# Mutating a minibinder against a KANL3/Tex30 hydrolase-like protein

The target was a KANL3/Tex30 alpha/beta hydrolase-like domain-containing protein from Gammaproteobacteria, possibly one domain of a longer chain.

Target sequence: MDSEFMETVADLFAQRGVKVIRFEFPYMQERRATGKKRPPDRAPKLLECFRSVIAQAVEEGEQLFIGGKSMGGRMATMLASEIDLPLTGCVCFGYPYHAPGKPEKVRNEHFEDASFPILILQGERDAFGTREEIAGYQEFDGVEHKWLVDGNHDLTPRKASGVTQEENLKNAVEMAVEWMKTRA

Starting minibinder, 67 residues: MSLLEHIKLVLRAKFGIEDDTKIRVKILKETKESYLLDVEVTDPEGNVKRAIIVMDKEYDDIIDGEL

Modelled complex:
Amino acid sequence: MDSEFMETVADLFAQRGVKVIRFEFPYMQERRATGKKRPPDRAPKLLECFRSVIAQAVEEGEQLFIGGKSMGGRMATMLASEIDLPLTGCVCFGYPYHAPGKPEKVRNEHFEDASFPILILQGERDAFGTREEIAGYQEFDGVEHKWLVDGNHDLTPRKASGVTQEENLKNAVEMAVEWMKTRA
Amino acid sequence: MSLLEHIKLVLRAKFGIEDDTKIRVKILKETKESYLLDVEVTDPEGNVKRAIIVMDKEYDDIIDGEL
């Protein structure tokens, strides 16, 4: 699911002249090698993985944005509170503000310490954080939301909306590219 | 809310499962950090999908498996 989503997003970015470098977390590499499922690594190890991949990519010397979908995007935003990396900004597709059914446990405290701008591309009906819920949250300098019509966690709208997931994904990437240009 | 009700809400949100689709969940194994789930989804027409899913307890997110 997430890999198909990110393949589509990477293709849309490429059509707009943005190179996307994708990577696989260590627990997925181990599962592929052994065929045995295991729990994913914890946040510090996931952040270390991001840091390692970023260090390898920095040699190109141009503007570097990081991002991801859902948990991967949240991990990218957590790197924004660490200022030792030469990053221009972060793009998150479907930020998981809270677990469905637990709206009181909001995961946004690290936004206060963000050292580079964050763009969140969020479906209006995302059960991990709806437009209505987020309108009531504290605002943070450098954190900006763009909304995808009637979208759920995968930016998929209901049929009655008159919009398709494909259209939402195209719009999301278009808005992300425009946002990236303003950071240049 | 019960644990199984919570797990079903997470599954519905993550996989876009509509309200008229039934979810049956069995916890096969629990560690300190995750659940290994046997999940069965039956749509209103009676079509069944079944998968082994790993759910993270800290992030309340699906970290392995597809429906």
């Amino acid at each position: 699911m997430d890999s198909e989503f990110m393949e589509t997003v990477a293709d849309l970015f490429a059509q707009r002249g943005v190179k996307v470098i994708r990577f696989e977390f260590p627990y997925m590499q181990e599962r592929r090698a052994t065929g045995k499922k295991r729990p994913p690594d914890r946040a510090p190890k996931l952040l270390e993985c991001f840091r390692s991949v970023i260090a390898q990519a920095v040699e190109e010397g141009e503007q570097l944005f990081i991002g991801g979908k859902s948990m991967g995007g949240r991990m990218a935003t957590m790197l924004a509170s660490e200022i030792d990396l030469p990053l221009t900004g972060c793009v998150c597709f479907g930020y998981p503000y809270h677990a469905p059914g637990k709206p009181e446990k909001v995961r946004n405290e690290h936004f206060e310490d963000a050292s580079f701008p964050i763009l969140i591309l969020q479906g209006e009906r995302d059960a991990f954080g709806t437009r209505e819920e987020i309108a009531g949250y504290q605002e943070f300098d450098g954190v900006e939301h763009k909304w995808l019509v009637d979208g759920n966690h995968d930016l998929t709208p209901r049929k009655a909306s008159g919009v398709t997931q494909e259209e939402n994904l195209k719009n999301a990437v278009e808005m992300a590219v425009e946002w990236m240009k303003t950071r240049a | 809310m019960s644990l199984l009700e919570h797990i079903k809400l997470v599954l519905r949100a993550k996989f876009g499962i509509e309200d008229d689709t039934k979810i049956r969940v069995k916890i096969l194994k629990e560690t300190k950090e995750s659940y290994l789930l046997d999940v069965e989804v039956t749509d209103p027409e009676g079509n069944v999908k079944r998968a082994i899913i790993v759910m993270d307890k800290e992030y309340d997110d699906i970290i392995d498996g597809e429906l």

The site lay mostly on target loops, including Pro96, Ala99, Pro100, Lys102, Lys105, Arg107, Phe128 and His153, with helices contributing Tyr27, Arg31, Met71 and Arg74. Every structure and binding outcome here was computed, and none was measured. A script chose the mutations, applying them each time to the best design so far.

## Helix 1 and strand 4

Design 1 changed binder lysine 14 to phenylalanine in helix 1. The lysine had no assignable contacts, since the starting design could not be placed reliably on the target. The variant was predicted to bind better and became the best design so far. Phe14 rested against target Phe128 and His153, suggesting that an aromatic ring suited this patch better than a flexible, charged side chain.

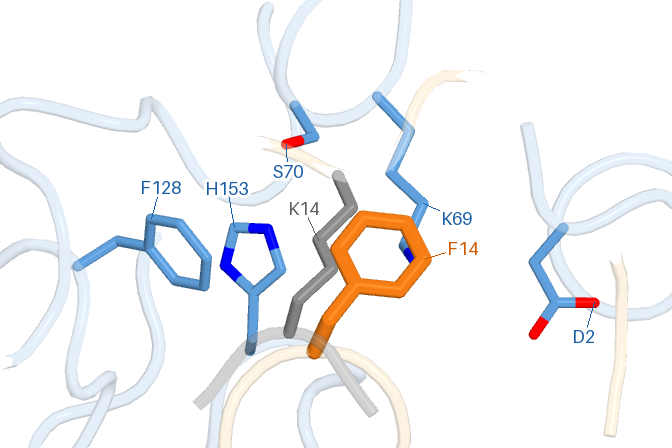
Lysine 14 to phenylalanine near target Phe128 and His153, with the old side chain gray, the new one orange and target residues blue. Each close-up shows one of several predicted models, with close polar atoms joined by dashes; the description keeps to bonds found in a majority of the models.

Design 2 changed aspartate 60 to asparagine in strand 4, where the aspartate touched target Ala99 and formed a salt bridge with target Lys102. With this mutation, we saw looser predicted binding, and Asp60 stayed. Asn60 still touched Ala99, and binder Tyr59 gained a backbone hydrogen bond to target Arg107, but the salt bridge was gone. Asparagine is close to aspartate in size, so the missing charge was the likely cause.

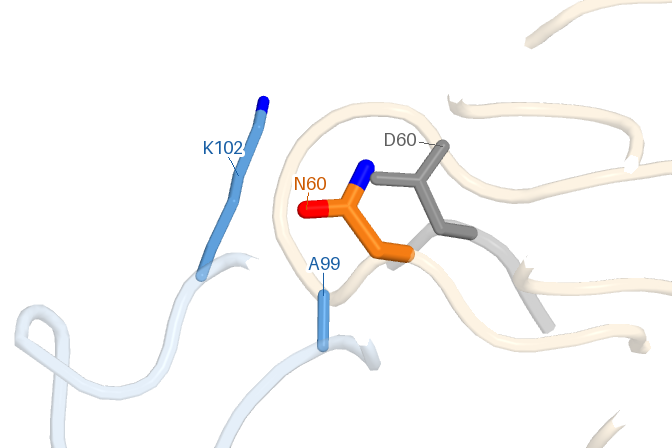
Aspartate 60 to asparagine, with target Ala99 and Lys102.

Design 3 combined phenylalanine 15 to glutamate with aspartate 61 to proline. Phe15 only grazed target Asp154, while Asp61 hydrogen-bonded to target Ser70 and lay against Met71. Predicted affinity was far lower than for the best design so far, and both mutations were dropped. No dependable binding arrangement emerged. Proline may have disrupted the strand, or glutamate the packing of the helix, but their effects could not be separated.

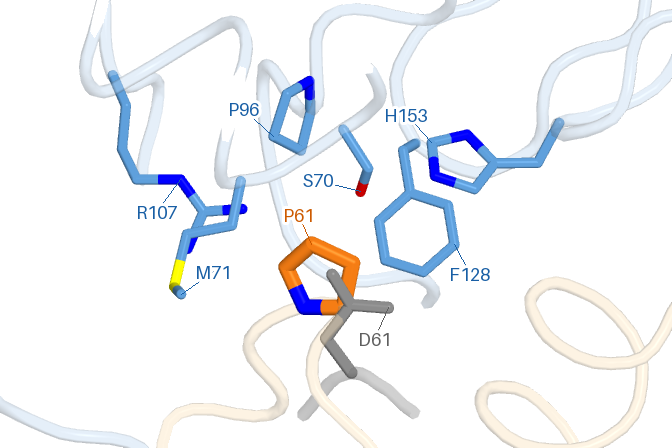
Aspartate 61 to proline, with target Ser70, Met71, Pro96 and Phe128.

Design 4 changed histidine 6 to phenylalanine, at a helix position touching target Lys102. Adding this mutation was expected to leave binding about the same, and His6 was retained. The phenylalanine reached target Ala99 as well as Lys102, and binder Asp60 also settled against Lys102. Binder Tyr59 traded its packing against target Arg107 for a backbone hydrogen bond. These adjustments apparently brought little net benefit.

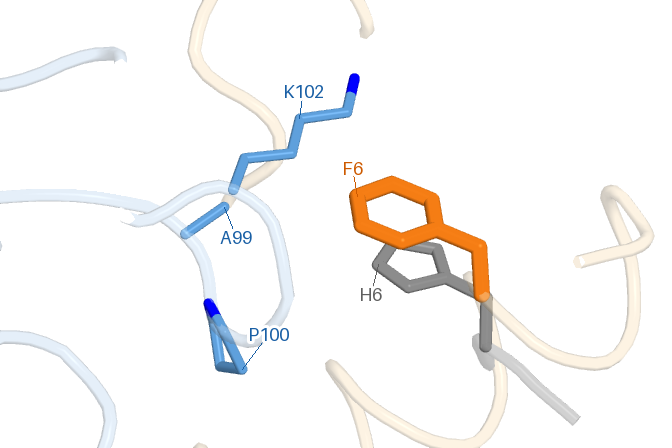
Histidine 6 to phenylalanine, with target Ala99, Pro100 and Lys102.

Design 5 paired aspartate 60 to glutamate with aspartate 64 to proline. Asp60 met target Ala99 and Lys102, whereas Asp64 hardly reached target Met28. The variant was predicted to bind worse and was set aside. Its placement was uncertain. Glutamate preserved the charge, while proline removes a backbone hydrogen-bond donor that strands often need, making it a plausible but unproven cause.

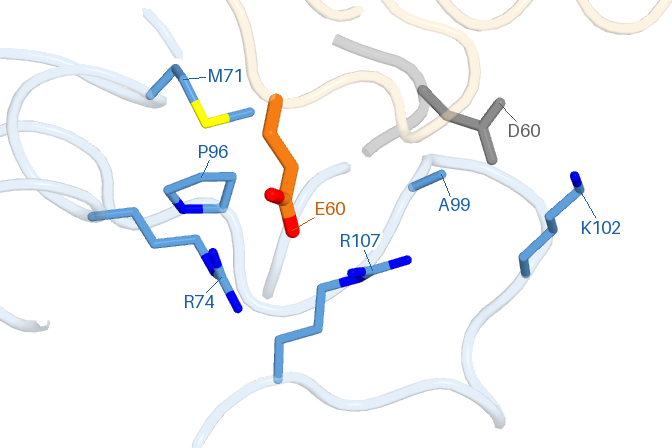
Aspartate 60 to glutamate, with the variant laid onto the earlier design's pose near target Ala99, Lys102 and Arg107.

Design 6 changed aspartate 60 to alanine, again replacing the partner of target Lys102. This mutation gave much looser modelled binding and was not kept. The binder no longer had a well-defined position. Alanine lacks both the charge of aspartate and the polar reach of asparagine, which may explain the larger loss.

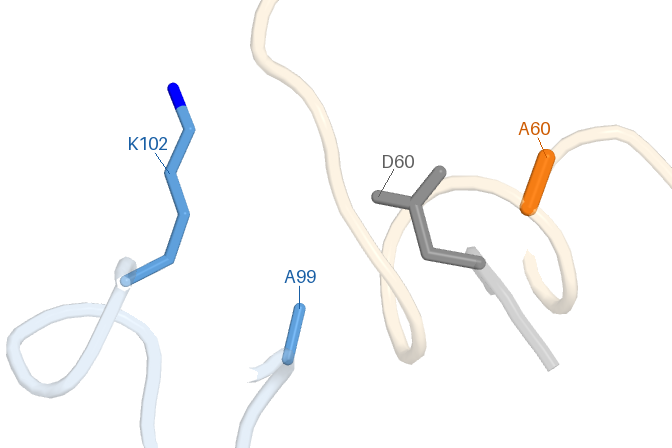
Aspartate 60 to alanine, with target Ala99 and Lys102.

## The binder's loops and neighbouring positions

Design 7 changed glutamate 58 to arginine, at a loop residue that made a backbone hydrogen bond to target Arg107. Computed affinity was lower than for the best design so far, so Glu58 remained. The complex was too uncertain to show new contacts, but a positive charge near Arg107 could have been repelled.

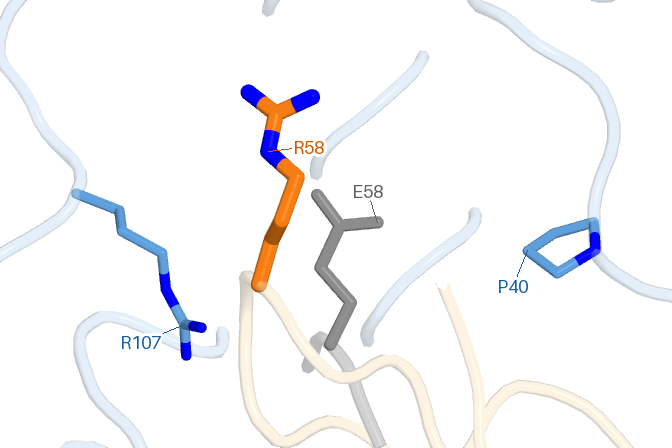
Glutamate 58 to arginine, with target Pro40 and Arg107.

Design 8 combined glutamate 33 to lysine with glutamate 58 to lysine. Glu33 brushed target Lys37, and Glu58 had its backbone bond to target Arg107. Adding the pair was predicted to weaken binding, and neither was carried forward. No reliable pose was found. Both mutations reversed a charge near a basic target residue, again consistent with repulsion, although neither was tested alone.

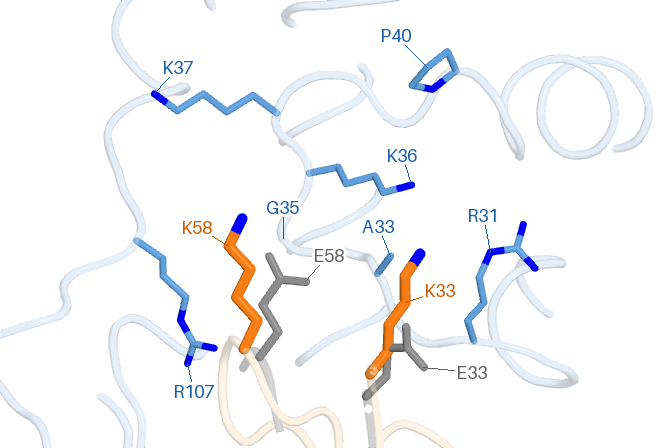
Glutamate 33 to lysine and glutamate 58 to lysine, with target Lys36, Lys37, Pro40 and Arg107.

Design 9 joined leucine 9 to tyrosine with aspartate 60 to tyrosine. Leu9 sat against target Pro100, and Asp60 paired with target Lys102. The variant was predicted to bind far worse and was discarded. Its contacts could not be assigned. Losing the acid fitted the earlier results at position 60, though either bulky ring might also have crowded the interface.

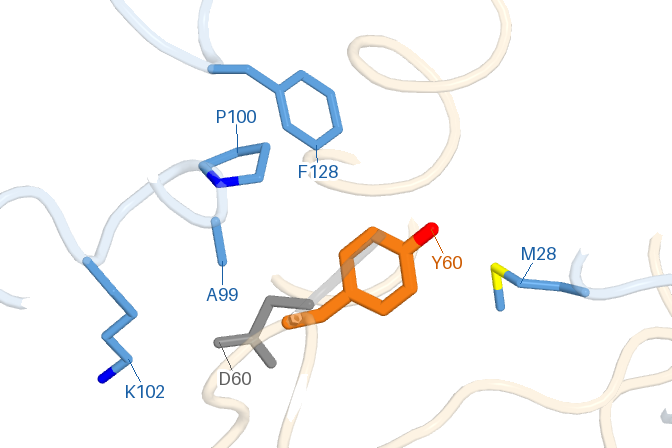
Aspartate 60 to tyrosine, with target Ala99, Pro100 and Lys102.

Design 10 changed isoleucine 63 to glutamate, at a strand position in faint contact with target Tyr27 and Met28. With this mutation, we saw looser predicted binding, and Ile63 stayed. Glu63 lay against target Pro40, and the backbone hydrogen bond to target Arg107 passed from binder Glu58 to Tyr59. These contacts did not clearly explain the loss, though glutamate generally suits a strand less well than isoleucine.

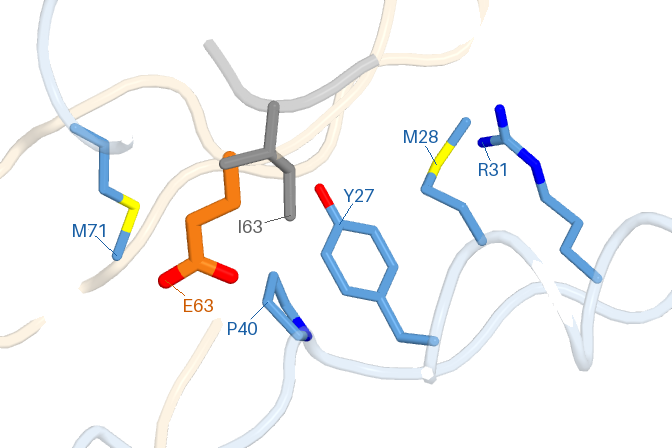
Isoleucine 63 to glutamate, with target Tyr27, Met28 and Pro40.

Design 11 combined tyrosine 59 to methionine with isoleucine 63 to tyrosine. Tyr59, in the loop before strand 4, nestled among target Met71, Arg74 and Arg107 and hydrogen-bonded to Arg74, while Ile63 skimmed target Tyr27 and Met28. Predicted affinity was lower than for the best design so far, and the pair was dropped. The binding geometry was unresolved. Methionine lacks the tyrosine's hydroxyl, but the change at position 63 could equally have mattered.

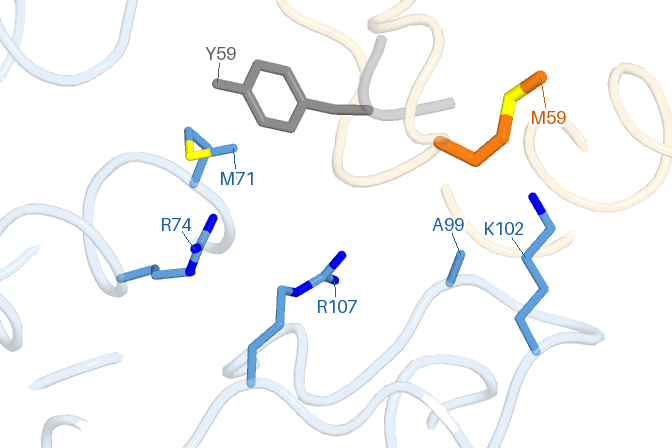
Tyrosine 59 to methionine, with target Met71, Arg74 and Arg107.

Design 12 combined tyrosine 59 to glutamate with aspartate 60 to glutamate. Tyr59 contacted target Met71, Arg74 and Arg107, and Asp60 contacted target Ala99 and Lys102. Adding both was expected to tighten binding, and this became the best design so far.

Glu59 stayed against Met71, formed salt bridges with Arg74 and Arg107, and took over binder Glu58's backbone bond to Arg107. Glu60 kept the Lys102 salt bridge and packed against both Ala99 and Lys102. Elsewhere, binder Val10, Glu33 and Ile52 gained packing with target Pro100, Arg42 and Lys37, respectively. Better charge matching with the arginines probably helped, although the gain could be assigned only to the pair.

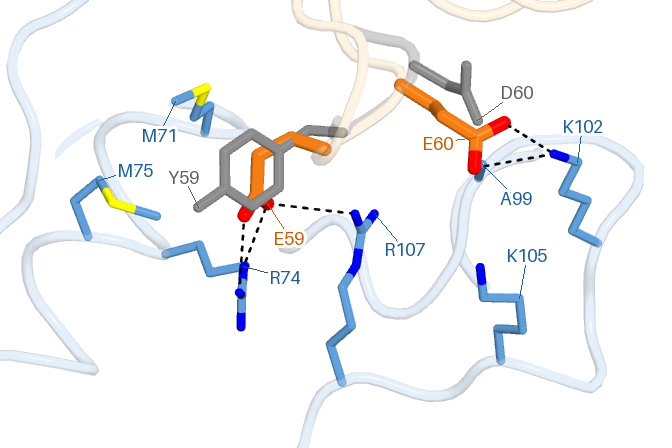
Tyrosine 59 to glutamate and aspartate 60 to glutamate, with target Met71, Arg74, Lys102 and Arg107.

## Strand 4, the tail and the helix face

Design 13 changed aspartate 61 to methionine. Asp61 hydrogen-bonded to target Ser70 and the Met71 backbone, and lay against Met71 and Phe128. The variant was predicted to bind better and was carried forward. Met61 gave up those hydrogen bonds and fitted among target Met71, Pro96 and Phe128. Binder Glu60 gained a salt bridge to target Lys105, while binder Val10, Glu33 and Asp56 lost interactions with target Pro100, Arg42 and Met71, respectively. This largely nonpolar pocket probably favored methionine because burying a charge costs more than hydrogen bonds may repay.

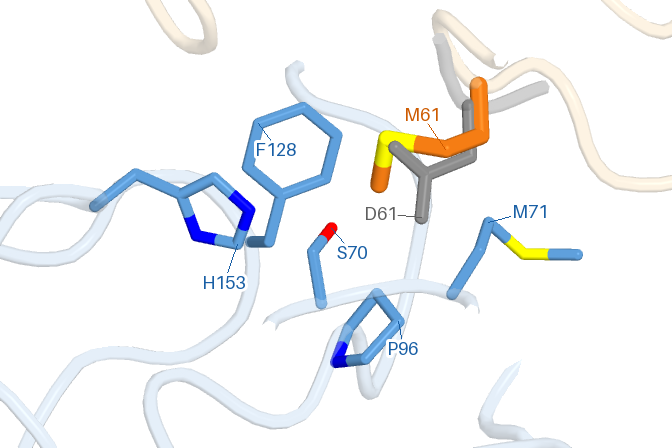
Aspartate 61 to methionine, with target Ser70, Met71, Pro96 and Phe128.

Design 14 changed glutamate 66 to aspartate in the binder's tail, where the glutamate hydrogen-bonded to the backbone of target Met1. With this mutation, modelled binding held about steady, and Glu66 was retained. The shorter Asp66 scarcely reached Met1. Binder Asp64 switched its salt bridge from target Arg31 to Arg32, and binder Glu33 and Ile63 gained packing with target Lys37 and Arg31, respectively. The tail's hydrogen bond seemed either minor or easily offset.

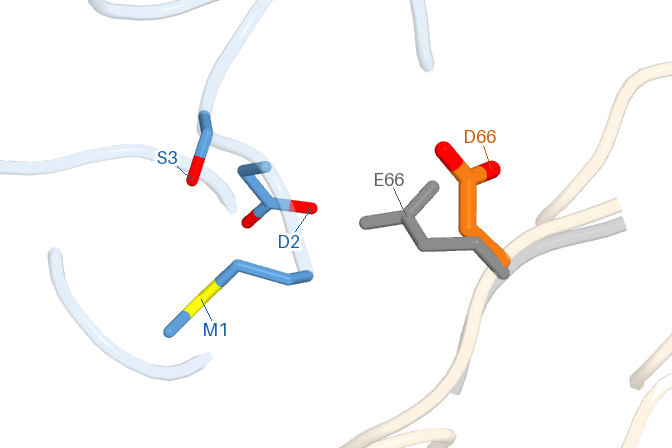
Glutamate 66 to aspartate, with target Met1, Asp2 and Ser3.

Design 15 combined phenylalanine 14 to lysine with methionine 61 to aspartate, restoring the starting residues. Phe14 contacted target Phe128 and His153, and Met61 contacted target Met71, Pro96 and Phe128. Predicted affinity was far lower than for the best design so far, so Phe14 and Met61 stayed. Lys14 formed a salt bridge with target Asp2 and a hydrogen bond to Ser70, but sat near the like charge of target Lys69. Asp61 packed only against Phe128. As designs 1 and 13 had suggested, charged residues seemed poor substitutes for nonpolar packing here.

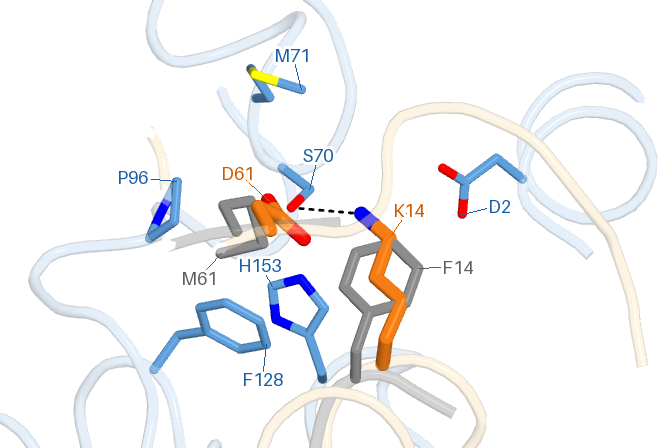
Phenylalanine 14 to lysine and methionine 61 to aspartate, with target Asp2, Ser70, Met71, Pro96, Phe128 and His153.

Design 16 changed alanine 13 to lysine, where the helix lay against target Pro100 and Phe128. Adding this mutation was predicted to weaken binding, and Ala13 was kept. The binder shifted, with Lys13 touching target Pro100 and Ala127 but no longer Phe128. The long, charged side chain probably did not fit where a methyl group had.

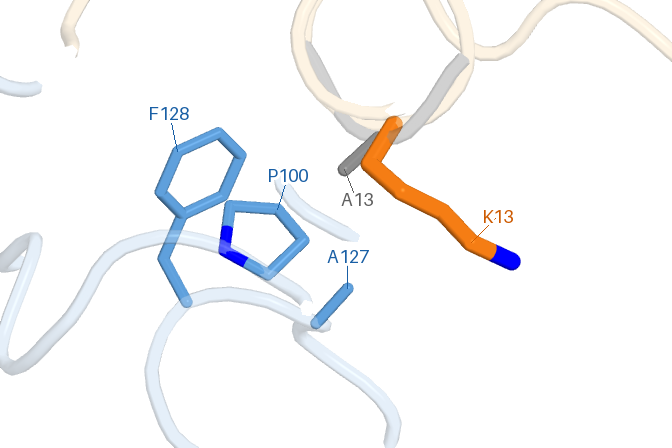
Alanine 13 to lysine, with target Pro100, Ala127 and Phe128.

Design 17 combined histidine 6 to phenylalanine with aspartate 64 to glutamate. His6 touched target Lys102, while Asp64 lay against target Arg31 and formed a salt bridge with it. The variant was predicted to bind better, and both mutations were kept. Phe6 contacted target Ala99 and Lys102, and Glu64 retained the salt bridge without the packing. Target Arg107 gained a backbone hydrogen bond from binder Glu58 and a salt bridge with binder Glu60, which may explain the improvement. Phe6 alone had made little difference, but in an earlier sequence, so neither mutation could take sole credit.

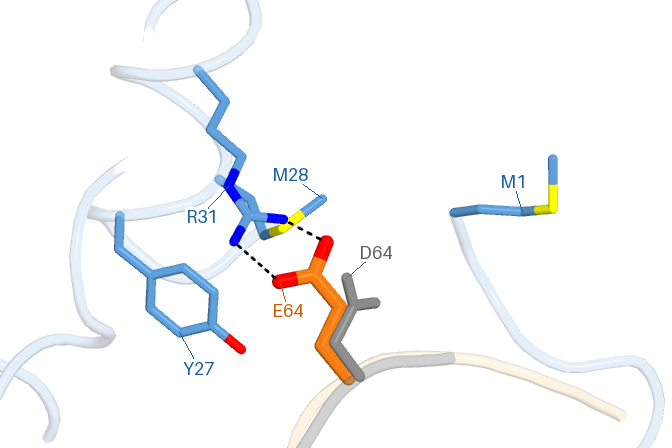
Aspartate 64 to glutamate, with target Tyr27, Met28 and Arg31.

## The whole interface

Design 17 was the best overall, with a confidently modelled interface and far better predicted binding than the start. It carried histidine 6 to phenylalanine, lysine 14 to phenylalanine, tyrosine 59 to glutamate, aspartate 60 to glutamate, aspartate 61 to methionine and aspartate 64 to glutamate.

Final sequence: MSLLEFIKLVLRAFFGIEDDTKIRVKILKETKESYLLDVEVTDPEGNVKRAIIVMDKEEEMIIEGEL

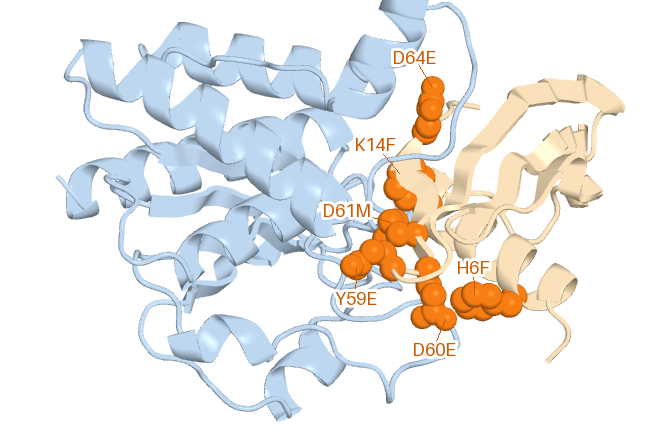
The final complex, with the target pale blue, the binder pale orange and side chains that differ from the start as orange spheres.

The predictions favored nonpolar packing around target Phe128: an aromatic ring at binder position 14, a flexible hydrophobic side chain at 61 and a small one at 13. Binder Val10 also met Phe128, while Leu9 and Phe6 extended the helix's contact to target Pro100, Ala99 and Lys102.

Beside that patch, they favored acidic side chains. Glutamates at binder positions 59 and 60 together engaged target Arg74, Lys102, Lys105 and Arg107, supported by the backbone bond of binder Glu58, and an acid at 64 paired with target Arg31.

The predictions argued against positive charge at binder positions 13, 14 and 58, an uncharged residue at 60, aspartate at 61 and glutamate at 63. They also disfavored designs with proline in strand 4, although it was only ever tried alongside another mutation.